The target is the urease accessory protein UreE from Weeksellaceae.

Target sequence: MENQLVIIDEIQSKTEEVENILDQLTIEWFEIRKQKITRKTTAGLTLELRLQTKNEWQNGDRLFHENKLIALVYIKPCLCIQFSAKSKSDAADFCYFVGNRHLPIYWKNDDDNQLLLPYDGRMYEQLLTRYQDKIQLVEAQLISEFLLKNLVKN

Starting minibinder sequence: QKKKKRSDDQQFIQFIYLLGRMLDEFREFFDDNLDDDDDGDAVSDFFYLVDDVFNSGDSDDEVRDRKLDNAAQLFLDLLDKYRRYRRRRR

Predicted complex (target, then binder):
Amino acid sequence: MENQLVIIDEIQSKTEEVENILDQLTIEWFEIRKQKITRKTTAGLTLELRLQTKNEWQNGDRLFHENKLIALVYIKPCLCIQFSAKSKSDAADFCYFVGNRHLPIYWKNDDDNQLLLPYDGRMYEQLLTRYQDKIQLVEAQLISEFLLKNLVKN
Amino acid sequence: QKKKKRSDDQQFIQFIYLLGRMLDEFREFFDDNLDDDDDGDAVSDFFYLVDDVFNSGDSDDEVRDRKLDNAAQLFLDLLDKYRRYRRRRR
Repeated sequence: MENQLVIIDEIQSKTEEVENILDQLTIEWFEIRKQKITRKTTAGLTLELRLQTKNEWQNGDRLFHENKLIALVYIKPCLCIQFSAKSKSDAADFCYFVGNRHLPIYWKNDDDNQLLLPYDGRMYEQLLTRYQDKIQLVEAQLISEFLLKNLVKN
Repeated sequence: QKKKKRSDDQQFIQFIYLLGRMLDEFREFFDDNLDDDDDGDAVSDFFYLVDDVFNSGDSDDEVRDRKLDNAAQLFLDLLDKYRRYRRRRR
């Protein structure tokens, strides 16, 4: 029997409730605006997804087929440049500098003031030279909800 | 569905990032349109105030925050003058 393609027919945003689903469809942080994705899940199921009315894929998006929850979207952690401020003044200086250069900056998570950029070798060298021990490389998840360019409201 | 509220420090940091972006985008506008009339010194004062904030050090966070609030207010005043200038261009 040939492999079966499951066409996702409904996408719902994540909820605050913990989902009891084990399967994940993994995408890269830079794929969140792809209109069509065909990819195997962690469990080996091949899915076809289309954005339809959404502007981008979001981490935790719930993927349905015939009213059955099939998988969750998972945005893969990637190599990032992390800035670790020791004071509000440090963070403000960094954010003014990177904002002036139109660099994409993310909060690492809700609970601290660490900041992330997607890795770029030239940018890493520039930031390392300027900020020294406040810069390090980490693997982290870049979530559009945490993008500083986005306004706070929803 | 309830969203987690960002702290005052996070909101401030995001504001500074957005301010940096806006200043780059509007730099040529400010240089060309506010240079030597009644409002010309406001552009210089704003950049001086921003520079003072980032070069004053960390002696007192409340003083630094007040300076940044003043810079933000002056920036908003400059944008309002830009809107009025654009309405009068003929």

All structures and binding effects described here are computed predictions, not measurements.

Round 1. What does I13V do in the binder's first helix? The starting design, our initial reference, has no reliable placement on the target, so I13 has no contacts to assign.

Result: No predicted change. The placement remains uncertain, which says little about valine itself, and I13 stays.

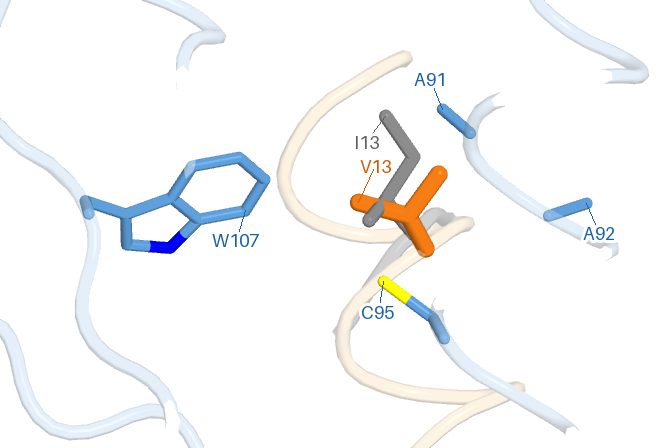
Binder mutation I13V, with the old side chain in gray, the new one in orange and target residues A91, A92, C95 and W107 in blue. Throughout, dashed lines are the polar contacts of just the one model drawn; the text counts only contacts that most of the models share.

Round 2. What about I16A, one turn along the helix, where the isoleucine likewise has no dependable contacts?

Result: A predicted gain, and this design becomes the reference. The binder now adopts a defined pose, with A16 against target A92. A small side chain probably lets the helix approach more closely.

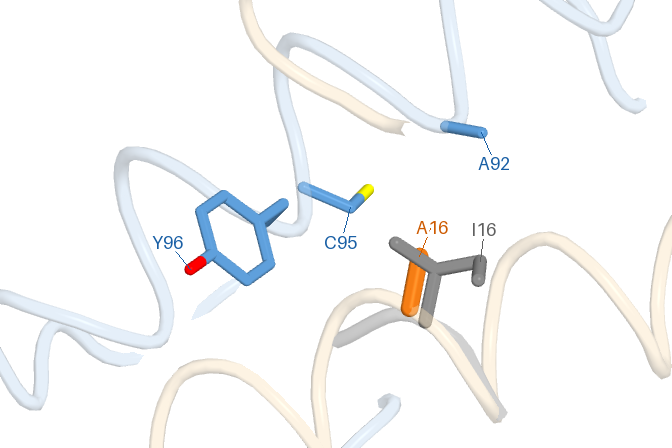
I16A beside target A92, C95 and Y96.

Round 3. Binder I13 now rests on target A91 and C95. How does I13L fare?

Result: A predicted loss, so I13 stays. Leucine keeps both partners and adds target A92, while binder Y17 picks up packing against target L103. These contacts do not explain the loss, though isoleucine's branching may fit better.

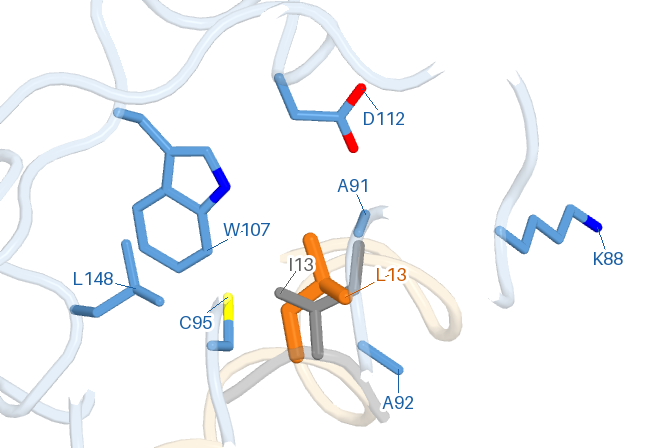
I13L among target K88, A91, A92, C95 and W107.

Round 4. Binder Y17 sits among target C95, V98, G99, I105, L148 and K149 and hydrogen-bonds to the backbone of L103. What happens with Y17A?

Result: The predicted loss is large, and Y17 stays. With alanine, the binder no longer has a reliable pose, suggesting that the tyrosine anchors the first helix.

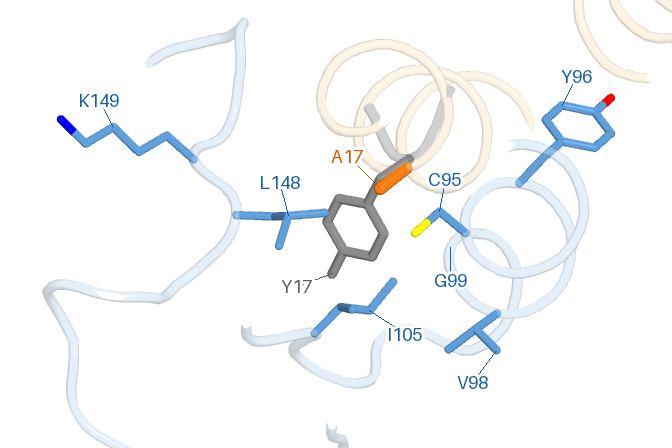
Y17A with target C95, V98, G99, I105, L148 and K149.

Round 5. Binder M22, further along that helix, makes no consistent target contact. Does M22Y matter?

Result: It is predicted to be advantageous and joins the reference. Y22 only grazes target K149, but binder L19 now meets target Y96, binder D65 hydrogen-bonds to target S89, and binder F54 shifts from target A92 to D93. Binder F12 and R21 each give up a contact. The benefit may be indirect, through how the helices settle.

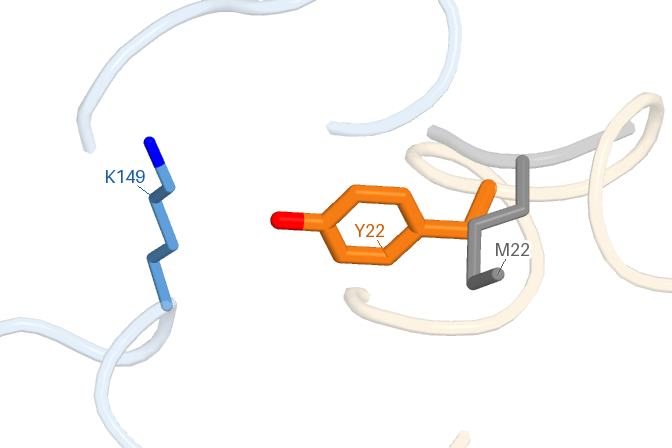
M22Y near target K149.

Round 6. Binder R21 lies against target G99 and H102, hydrogen-bonds to H102 and sits near the similarly positive K149. What comes of R21N?

Result: The mutation is predicted to be damaging and is dropped. Asparagine hydrogen-bonds to target G99, H102 and K149, but the bonds from binder Q14 to target N150 and binder D65 to target S89 disappear. The shorter side chain may make its bonds at the expense of the fit elsewhere.

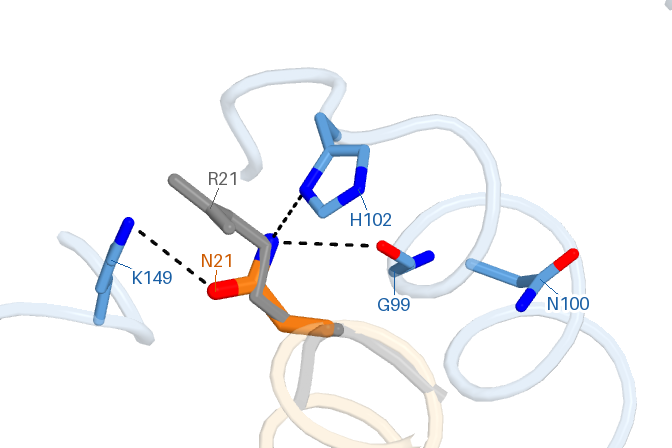
R21N beside target G99, N100, H102 and K149.

Round 7. And R21G, which removes the side chain that lies along target G99 and H102?

Result: Another predicted loss, so R21 remains. Glycine only skims target G99, N100 and H102, and binder V50 parts from target Y96. Any relief of charge repulsion apparently fails to repay the missing packing, and glycine may also loosen the helix.

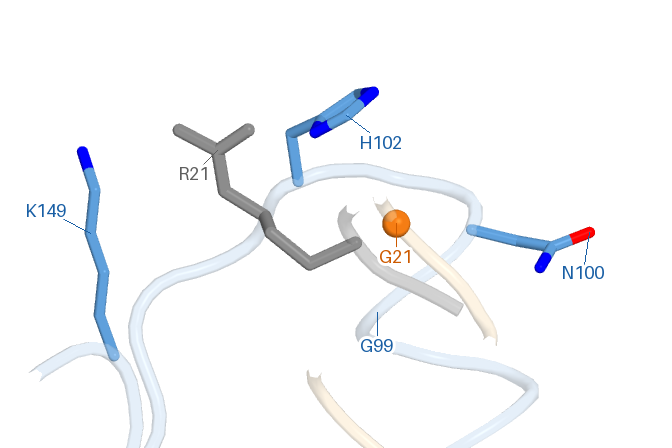
R21G beside target G99, N100, H102 and K149.

Round 8. Binder D9, early in the first helix, touches target K88. What does the hydrophobic swap D9L bring?

Result: It is predicted to be tolerated, without a gain, and D9 stays. Leucine keeps the contact with target K88 and reaches D112, so the negative charge seems dispensable in this reference.

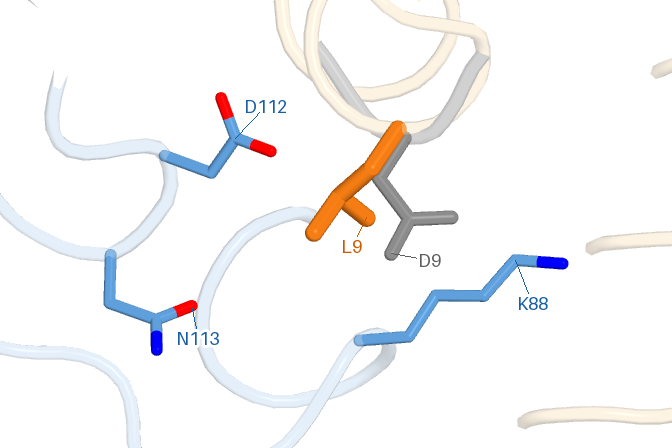
D9L with target K88, D112 and N113.

Round 9. How does Y17A behave with M22Y in place? Binder Y17 still occupies the site lined by target C95, V98, I105 and L148, bonded to the L103 backbone.

Result: A predicted loss, though smaller than before, and Y17 is kept. The binder holds a pose, but A17 reaches only target C95, and binder Q14 loses its hydrogen bonds to the target backbone at L148 and N150. Alanine presumably leaves most of the site empty.

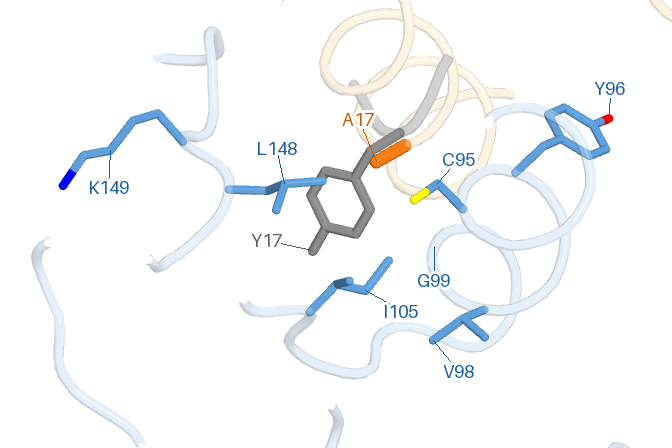
Y17A among target C95, V98, G99, I105, L148 and K149.

Round 10. In the binder's third helix, D65 hydrogen-bonds with target S89. What is the effect of D65W?

Result: A large predicted gain makes this the new reference. Tryptophan lies against target K88 and S89. Binder D9 gains a salt bridge to target K88, binder I13 reaches target A92, and binder R21 regains a backbone hydrogen bond with target G99. The broad ring likely offers more than the polar bonds it replaces, and may help seat the first helix.

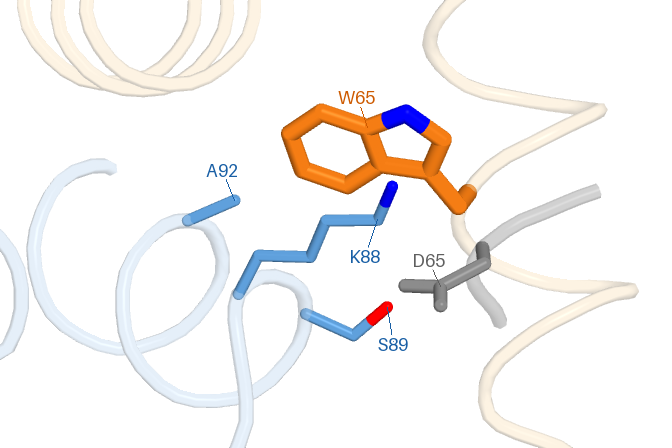
D65W beside target K88, S89 and A92.

Round 11. Binder S56 sits in a loop, with no lasting target contact. Does S56G make a difference?

Result: Predicted binding is essentially unchanged, and S56 stays. Glycine does not engage the target either, which probably explains the indifference.

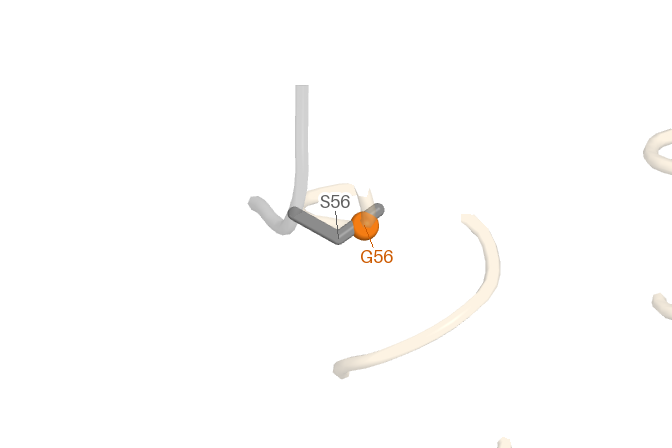
S56G, with no target residue close enough to draw.

Round 12. What about R83L, late in the binder's third helix, where the arginine has no regular partner on the target?

Result: Neither a predicted gain nor a loss, so the reference stands. Leucine also finds no partner. Binder K4 leaves target D110 and binder G20 loses a backbone hydrogen bond with target N100, apparently at little cost.

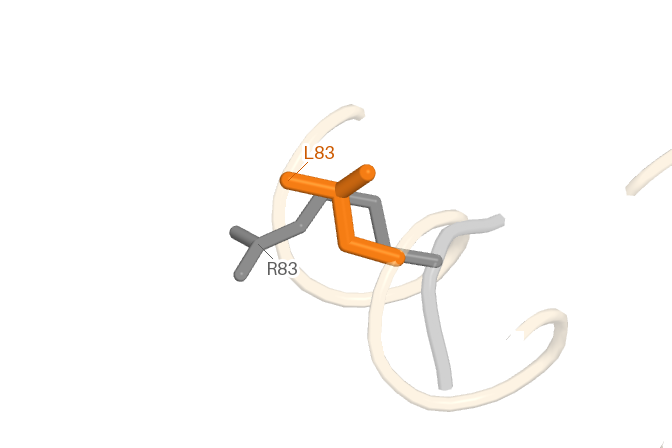
R83L, with no target residue within drawing range.

Round 13. Binder R21 still contacts target G99 and H102, close to K149. How does R21L compare?

Result: Leucine is predicted to be tolerated but is not carried forward. It rests against target G99, H102 and K149 without arginine's hydrogen bonds. Alongside the asparagine and glycine results, this suggests that a helix-friendly side chain with enough hydrocarbon matters more than charge.

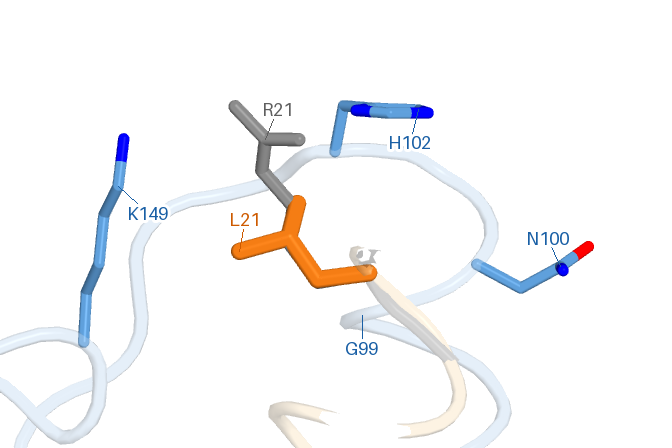
R21L beside target G99, N100, H102 and K149.

Round 14. Binder Y17 spans the target site from C95 to K149 and bonds to the L103 backbone. What happens with the polar, flexible side chain of Y17Q?

Result: It is predicted to be highly damaging, and Y17 stays. Glutamine touches target C95, I105 and L148 but loses V98, G99, K149 and the L103 bond. It probably lacks both the ring's breadth and the hydroxyl's reach.

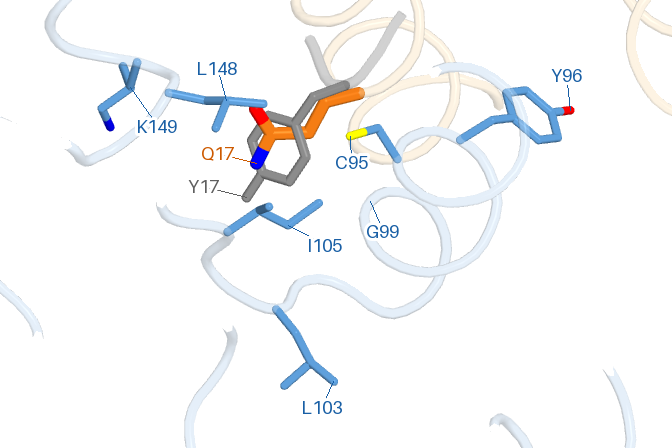
Y17Q with target C95, G99, L103, I105, L148 and K149.

Round 15. In the binder's second helix, V50 leans on target Y96. What does the extra carbon of V50I do?

Result: A predicted loss leaves V50 in place. Isoleucine still meets target Y96, while binder L18 gains contact with target K149 and L151 and binder D9 loses its packing on target K88. The added bulk may nudge the binder, though the contacts give no clear cause.

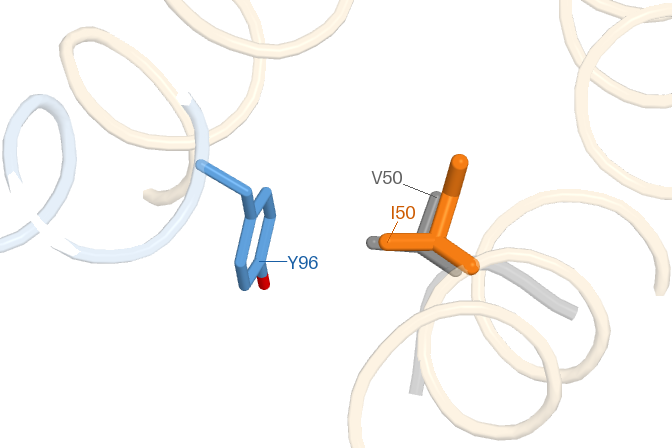
V50I next to target Y96.

Round 16. Binder F54, a turn further on, lies against target D93 and Y96. How does adding a hydroxyl through F54Y play out?

Result: The predicted loss is large, so F54 stays. Tyrosine keeps target Y96 but loses D93, and binder D61 loses hydrogen bonds to target S87 and S89, although binder R64 gains one to S89. The hydroxyl may be hard to accommodate here.

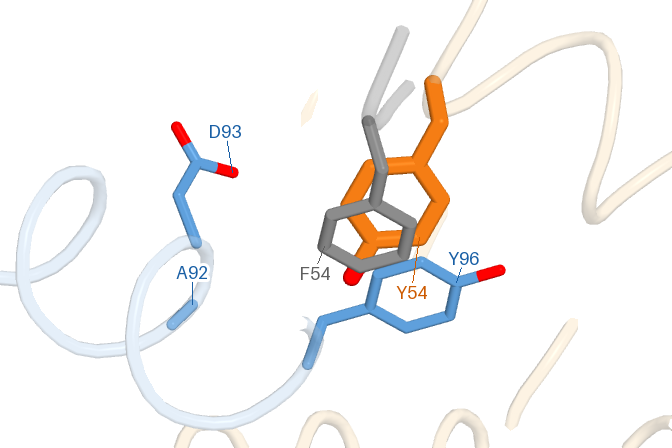
F54Y with target A92, D93 and Y96.

Round 17. Binder I13 is now surrounded by target K88, A91, A92, C95 and W107. What follows from I13M?

Result: A large predicted loss, and I13 is retained. Methionine extends to target N113 and L115 but leaves K88 and A92, while binder D61 and W65 lose their packing on target S89. As with leucine, hydrophobicity seems insufficient without isoleucine's compact shape.

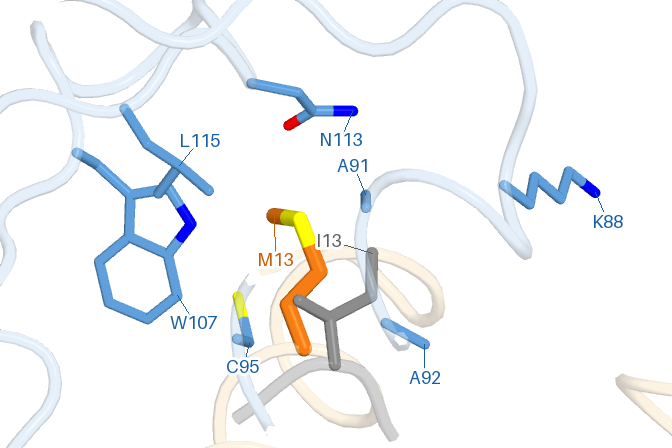
I13M among target K88, A91, A92, C95, W107, N113 and L115.

The best design overall carries I16A, M22Y and D65W. It shows a large predicted gain over the start and has a confidently modelled interface.

Final sequence: QKKKKRSDDQQFIQFAYLLGRYLDEFREFFDDNLDDDDDGDAVSDFFYLVDDVFNSGDSDDEVRWRKLDNAAQLFLDLLDKYRRYRRRRR

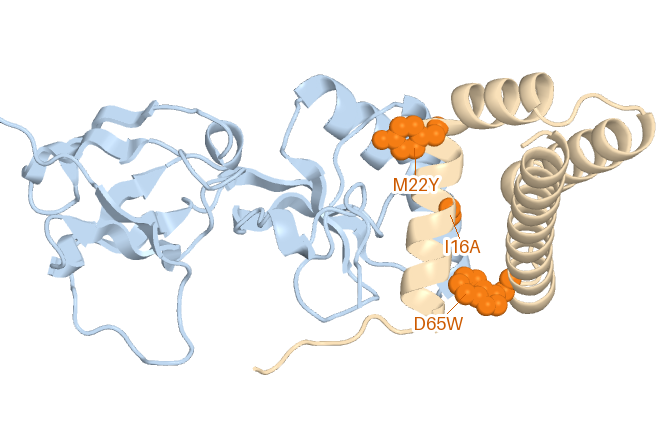
The final complex, with the target in pale blue, the binder in pale orange and the side chains that differ from the start as orange spheres.

What does this target want from a binder? The predictions favor a first helix lying close along target A91 to G99. On that helix, they favor isoleucine at 13 between target A91, C95 and W107, a small alanine at 16 facing target A92, and tyrosine at 17 to fill the neighboring site and bond to the target L103 backbone. Binder position 21 suits arginine or leucine, and tyrosine at 22 seems to help indirectly.

On the binder's other helices, the predictions favor V50 and F54 against target Y96, and a broad tryptophan at 65 over target K88 and S89. The swaps tried at binder positions 9, 56 and 83 make little predicted difference. The choices to avoid, by these predictions, are leucine or methionine at 13, isoleucine at 16, alanine or glutamine at 17, asparagine or glycine at 21, and even the small enlargements to isoleucine at 50 or tyrosine at 54.